The starting design is a nanobody set against a dinitrogenase iron-molybdenum cofactor biosynthesis protein from Sulfuricurvum. Its CDR2 lies along a target helix bearing Leu105, Leu108 and Asp109 and pairs backbone to backbone with the target's Ile40. The framework covers the target's Leu15 and Leu16, while CDR3 reaches its Asn99 and Gln102. Every structure and outcome here is predicted by a model, and none has been tested experimentally. Residues are numbered sequentially along each chain, without an antibody numbering scheme.

Target sequence: MHQRIVFPTNEHHGLLSKRDAHFGRANFYTVVKIGADGTIEDVAVVKNEGHKESGCGGAVENICALGADALIVSGIGGSPLKGFAQKGLSVYYDNTSFNVQQSLLAFLDKQLPKMQPEMSCSHH

Starting nanobody: QVQLVESGGGLVQAGGSLRLSCVVSGSIFSTATMGWYRQAPGKQRELVAAINSNGVTIYVDSVKGRFTISKDNAKKTVYLQMNSLKPEDTADYFCNLQDADRPGLDVWGQGTQVTVSS

Predicted starting complex, target first:
């Protein structure tokens, strides 16, 4: 089964790009397509044109438009997490990986916990 | 300090095989992510294969089924077995070490040239 995995990044260097801690304000989204056999079929870098809006709602729509199955974040609020869940996009937590390659390997190694909306609703 | 020394490159005819080796000096080999990257003239450096500390591997699609990454923890060595080589595999091959526990630790070897003639 193919997977498209989105990494917010502050660089456009593909798998070597540094990850951005803030998914909505990242300069780029790095999209990695993984084949059914676990191989990298494609790496695309998309500019984040969505800095126009102050809320995370625009970021949810922009990221979902990338056709992703999963998003890897270092943090996320309850409202955007619910937005992604409603769109069927799974969100995973990674607060340690420096670049996309490290995060991708951690994801494939099943080291990254999946975030759930109820856990994020208690932040206030 | 961590150093990486690649070997095993050379000239080979299409359809041939080579095995690249990368010896790591330092105590962090078992916790590191190891990778092989390649760069052809005029092109950007691209991933070939990577292996994490748990042995999970990734490959770029163009080498799948032909190349195998592996490691030997006792020898602190990562290998790239390259079979069924094609002229488009011609590049400088670089070993890379990354450690997630030390952000910014990103060590590269000096590279070993692989030339595949038709």

The first step is Asn96→Arg/Asp99→Phe, in the binder's CDR3, where the original residues only graze the target's Gln101 and Gln102, respectively. The variant comes out far behind in the prediction, with no reliable placement on the target. The larger side chains may crowd the interface or reshape the loop.

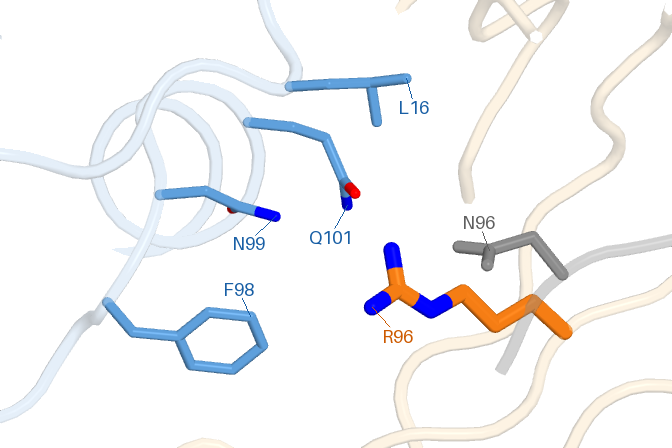
Asn96→Arg is shown near the target's Leu16, Asn99 and Gln101, with the old side chain gray, the new one orange and target residues blue. These views use one predicted model apiece and draw its polar contacts as dashes; only those that persist from model to model count as bonds in the text.

Gly104→Ser alters a CDR3 residue that brushes the target's Phe98. The prediction stays about level, and the working design is unchanged. Serine makes no lasting contact, suggesting that the original touch matters little.

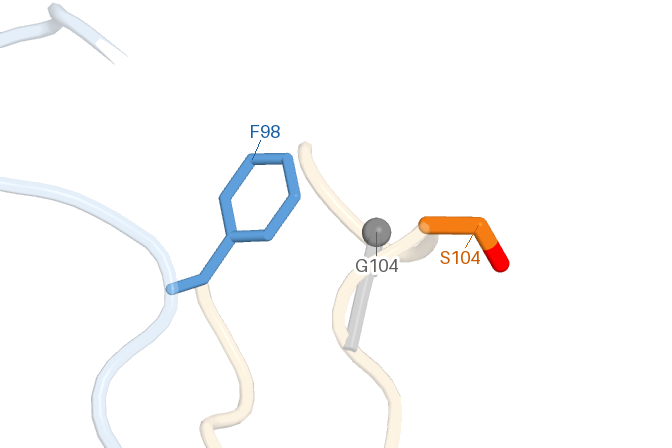
Gly104→Ser is shown beside the target's Phe98.

In CDR2, Ile58→Tyr replaces a side chain resting on the target's Ile40 and Leu105. This puts the design far behind, and the model cannot settle on a complex. A rigid ring with a polar tip probably fits this hydrophobic patch poorly.

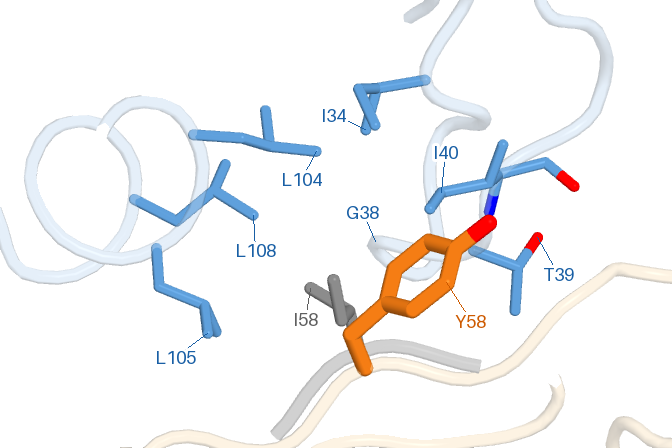
Ile58→Tyr is overlaid on the earlier pose, near the target's Ile34, Ile40 and Leu105.

Next comes Asn52→Met/Asn96→Thr. The binder's Asn52, in CDR2, touches the target's Leu105 and hydrogen-bonds to its Asp109, while Asn96 skims the target's Gln101. The pair falls far behind, without a dependable pose. Methionine cannot supply that hydrogen bond, though the threonine may also contribute.

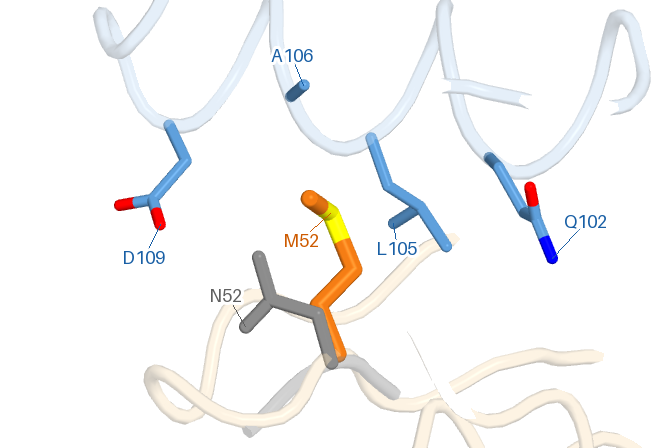
Asn52→Met is overlaid on the earlier pose, beside the target's Leu105 and Asp109.

Ile58→Pro returns to the binder position over the target's Ile40 and Leu105. The prediction places it far behind. Proline keeps those contacts and adds the target's Leu108, so the contacts do not explain the loss. It may strain the strand leading into the binder's Tyr59.

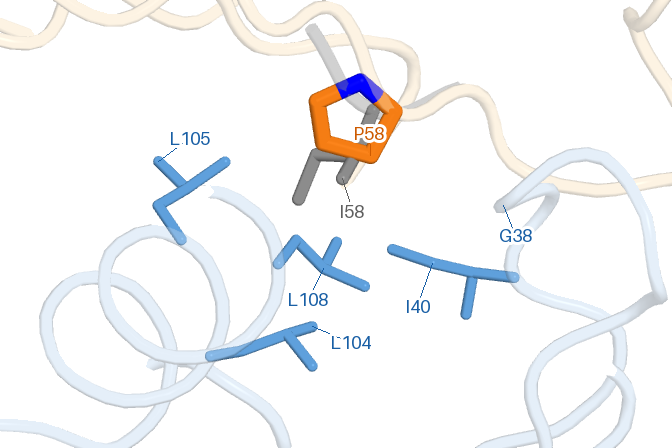
Ile58→Pro is shown with the target's Ile40, Leu105 and Leu108.

Gln98→Arg changes a CDR3 residue that hydrogen-bonds to the target's Asn99 and leans on its Gln102. The result trails by a wide margin, and its placement is uncertain. A long cationic side chain may be hard to accommodate among these neutral amides.

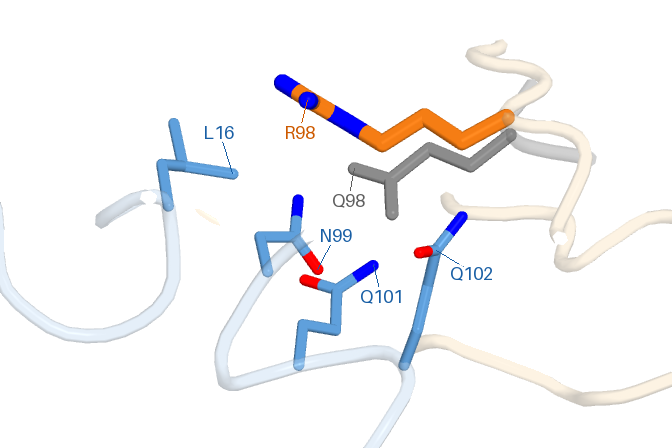
Gln98→Arg is shown near the target's Asn99, Gln101 and Gln102.

Val56→Leu/Gln98→Glu combines a replacement at that same glutamine with one in CDR2, where valine sits against the target's Leu108 and Asp109. The variant comes out behind. Both new residues keep the old contacts, and glutamate adds a hydrogen bond to the target's Gln101, but the binder's Asn54 loses its packing on Asp109. Leucine's bulk or a partly buried charge could be responsible.

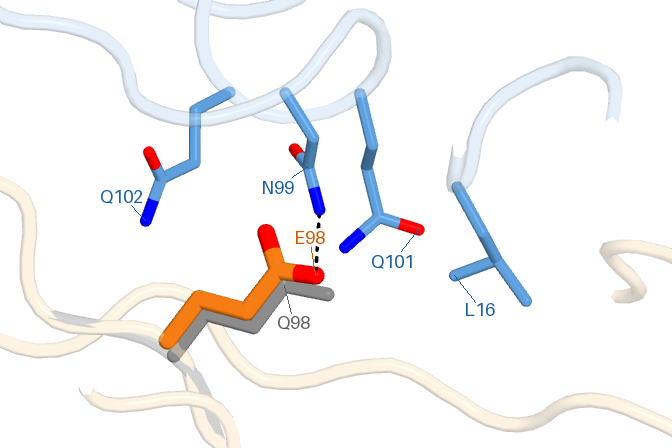
Gln98→Glu is shown with the target's Asn99, Gln101 and Gln102.

Ala100→Arg/Asp106→Asn acts on CDR3, where the alanine just reaches the target's Thr96 and Gln102 and the aspartate has no lasting partner. The pair comes out ahead in the prediction and becomes the working design. Arginine forms a salt bridge with the target's Asp94, hydrogen-bonds to its Ser97 and Gln111, and lies against its Thr96 and Ala106, while the asparagine finds no steady contact. Arginine's reach and charge are the likelier cause, although neither replacement is tested alone.

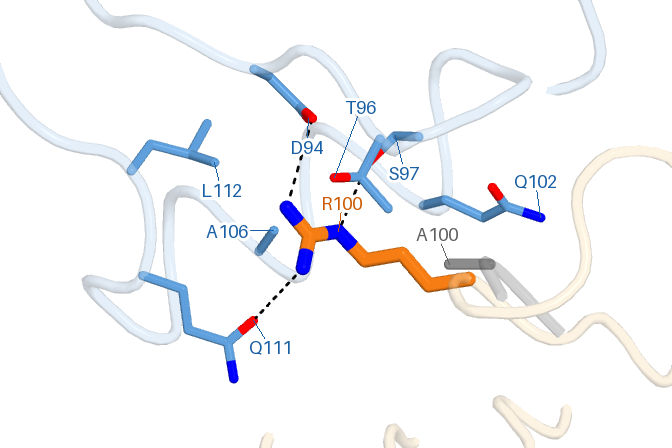
Ala100→Arg is shown among the target's Asp94, Thr96, Ser97 and Gln111.

Gln98→Phe replaces the binder glutamine that now hydrogen-bonds to the target's Asn99 and Gln102. Here the design drops far behind. The ring touches only Gln102, apparently giving up polar bonds for too little packing.

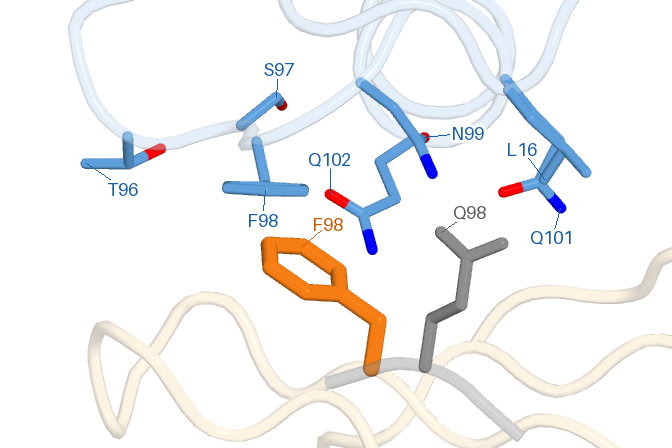
Gln98→Phe is shown near the target's Phe98, Asn99 and Gln102.

Asn54→Pro alters a CDR2 residue that touches and hydrogen-bonds to the target's Asp109. It too lands far behind. Proline scarcely reaches the target, the binder's Asn52 loses its own bond to Asp109, and Arg100 loses its salt bridge. Removing a donor and constraining the loop seems to unsettle the wider interface.

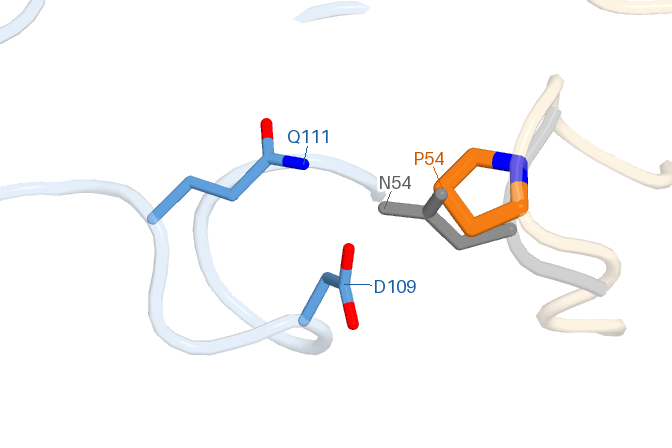
Asn54→Pro is shown beside the target's Asp109 and Gln111.

In Asn52→Ser/Asp99→Pro, the binder's asparagine contacts the target's Leu105 and Asp109, and its aspartate grazes the target's Gln102. The prediction puts the pair behind. Serine keeps Leu105 but misses the bond to Asp109, and the binder's Arg100 parts from the target's Asp94, Thr96 and Ala106. The neighboring proline may redirect the arginine, but the two effects are not separated.

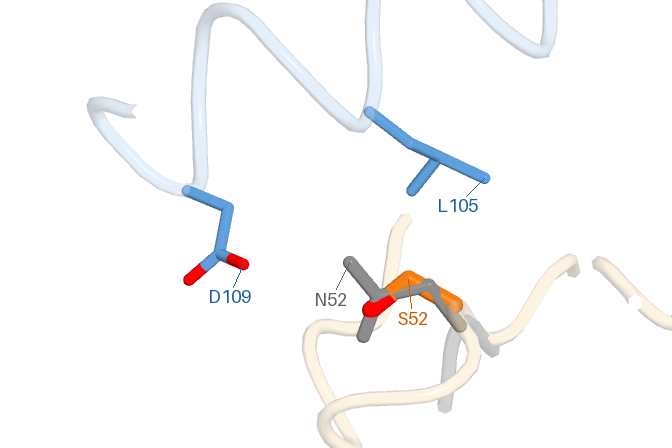
Asn52→Ser is shown with the target's Leu105 and Asp109.

Ala50→Asn/Arg100→Thr changes a CDR2 alanine lightly touching the target's Gln101 and Leu105, along with the arginine paired with its Asp94. The variant finishes far behind, with no clear pose. Threonine lacks the charge and length for the salt bridge, and asparagine may also crowd the helix.

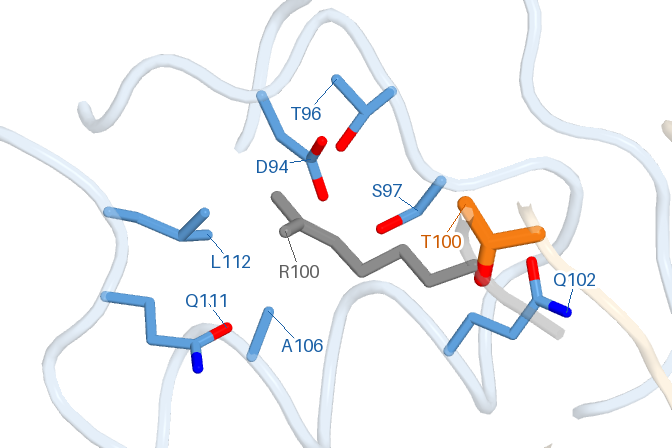
Arg100→Thr is shown near the target's Asp94, Thr96 and Gln111.

Thr33→Gln/Gln98→Phe involves a CDR1 threonine that skims the target's Gln101 and Leu105, and the glutamine bonded to its Asn99 and Gln102. This combination comes out ahead and is carried forward. The binder's Gln33 hydrogen-bonds to Gln101 and the backbone of Gln102 while lying against Leu105. The new ring spreads over the target's Thr96, Ser97, Phe98 and Gln102. Since phenylalanine alone fell far behind, Gln33 makes the difference, perhaps by supplying polar anchoring that lets the ring settle. Gln33 is not tested by itself.

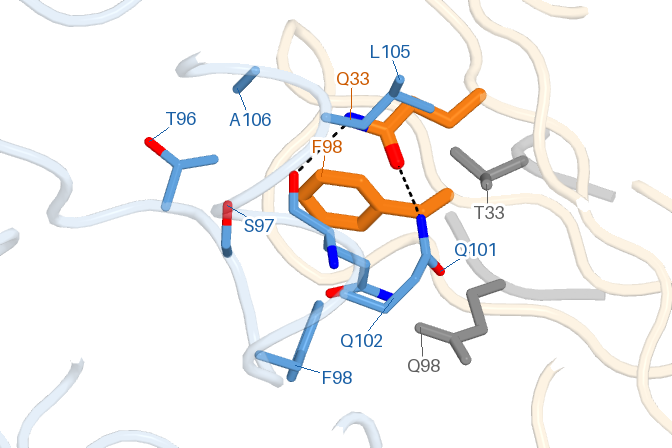
Thr33→Gln/Gln98→Phe is shown with the target's Thr96, Phe98, Gln101, Gln102 and Leu105.

Asn52→Trp/Val56→Asp replaces CDR2 residues that both rest on the target's Leu105 and Asp109, the asparagine also bonding to Asp109. The design slips far behind, and no trustworthy complex emerges. Tryptophan may be too large, and the new aspartate would probably repel Asp109.

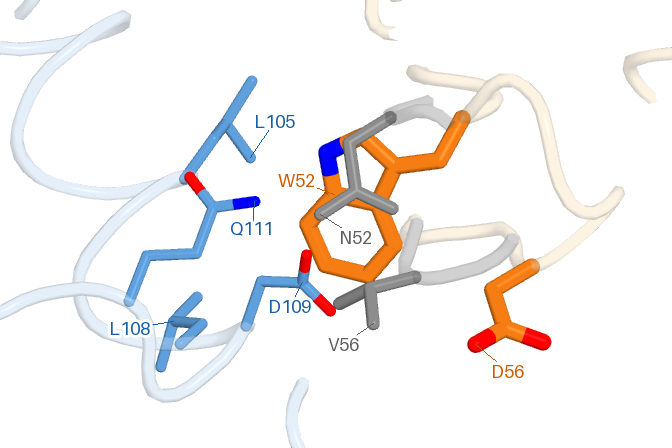
Asn52→Trp/Val56→Asp is shown near the target's Leu105, Leu108 and Asp109.

Asn52→Ser, now on its own, acts on that same binder contact with the target's Leu105 and Asp109. It moves ahead in the prediction and joins the working design. Serine keeps the packing and the hydrogen bond. The binder's Ser53 gains a bond to the target's Gln111 and Val56 reaches its Leu108, though Ile58 leaves the target's Ile40. A smaller donor may let CDR2 sit closer to the helix. The earlier setback with serine could reflect the accompanying proline or the different background.

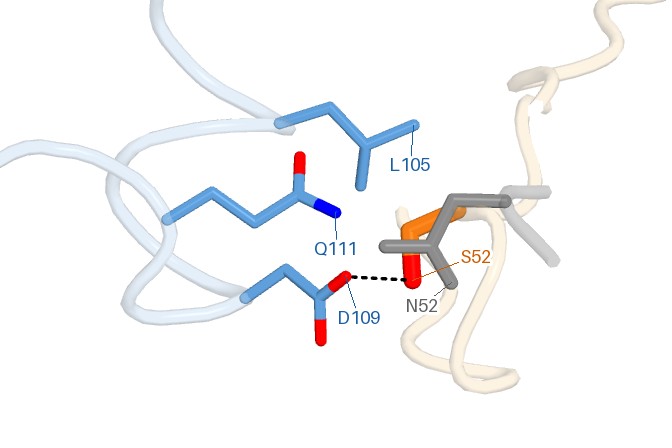
Asn52→Ser is shown with the target's Leu105, Asp109 and Gln111.

Ser52→Thr/Ile58→Phe changes that serine, bonded to the target's Asp109, and the isoleucine now lying on its Ile34 and Leu105. The outcome is far behind the working design. Threonine keeps the bond but loses Leu105, while phenylalanine trades Ile34 for Leu108. The binder's Val56 leaves both leucines, and its Gln33 no longer bonds to the target's Gln101. Added bulk at either position may displace CDR2.

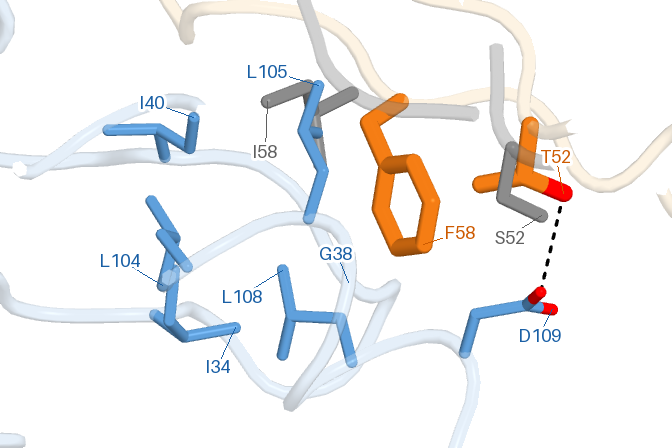
Ser52→Thr/Ile58→Phe is shown with the target's Ile34, Leu105, Leu108 and Asp109.

The best design carries Thr33→Gln/Asn52→Ser/Gln98→Phe/Ala100→Arg/Asp106→Asn. It comes out far ahead of the start, with a confidently predicted interface in which the binder's Asn106 now touches the target's Phe98 and hydrogen-bonds to its Gln102.

Final nanobody: QVQLVESGGGLVQAGGSLRLSCVVSGSIFSTAQMGWYRQAPGKQRELVAAISSNGVTIYVDSVKGRFTISKDNAKKTVYLQMNSLKPEDTADYFCNLFDRDRPGLNVWGQGTQVTVSS

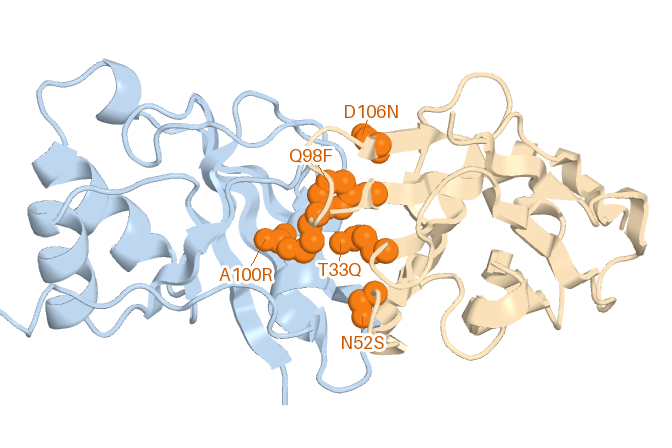
The final complex is shown with the target pale blue, the binder pale orange and the changed side chains as orange spheres.

The predictions favor a binder that covers the target's helix closely and makes polar bonds around it. The target's Asp109 is best served by compact donors, serine at binder position 52 and asparagine at 54, while its Leu105 and Leu108 suit the modest aliphatic side chains of the binder's Val56 and Ile58. A long cationic residue at 100 reaches the target's Asp94. Glutamine at 33 engages the target's Gln101 and Gln102, and phenylalanine at 98 is favored only in its company. Throughout these gains, the framework still covers the target's Leu15 and Leu16, and the binder's Tyr59 pairs with the backbone of its Ile40.

The predictions disfavor proline at binder positions 54 and 58, aromatic rings at 58 and arginine at 98. Bulk at 52, an acid at 56, proline at 99 and replacements at 96 also appear unfavorable, though that evidence comes only from combined changes.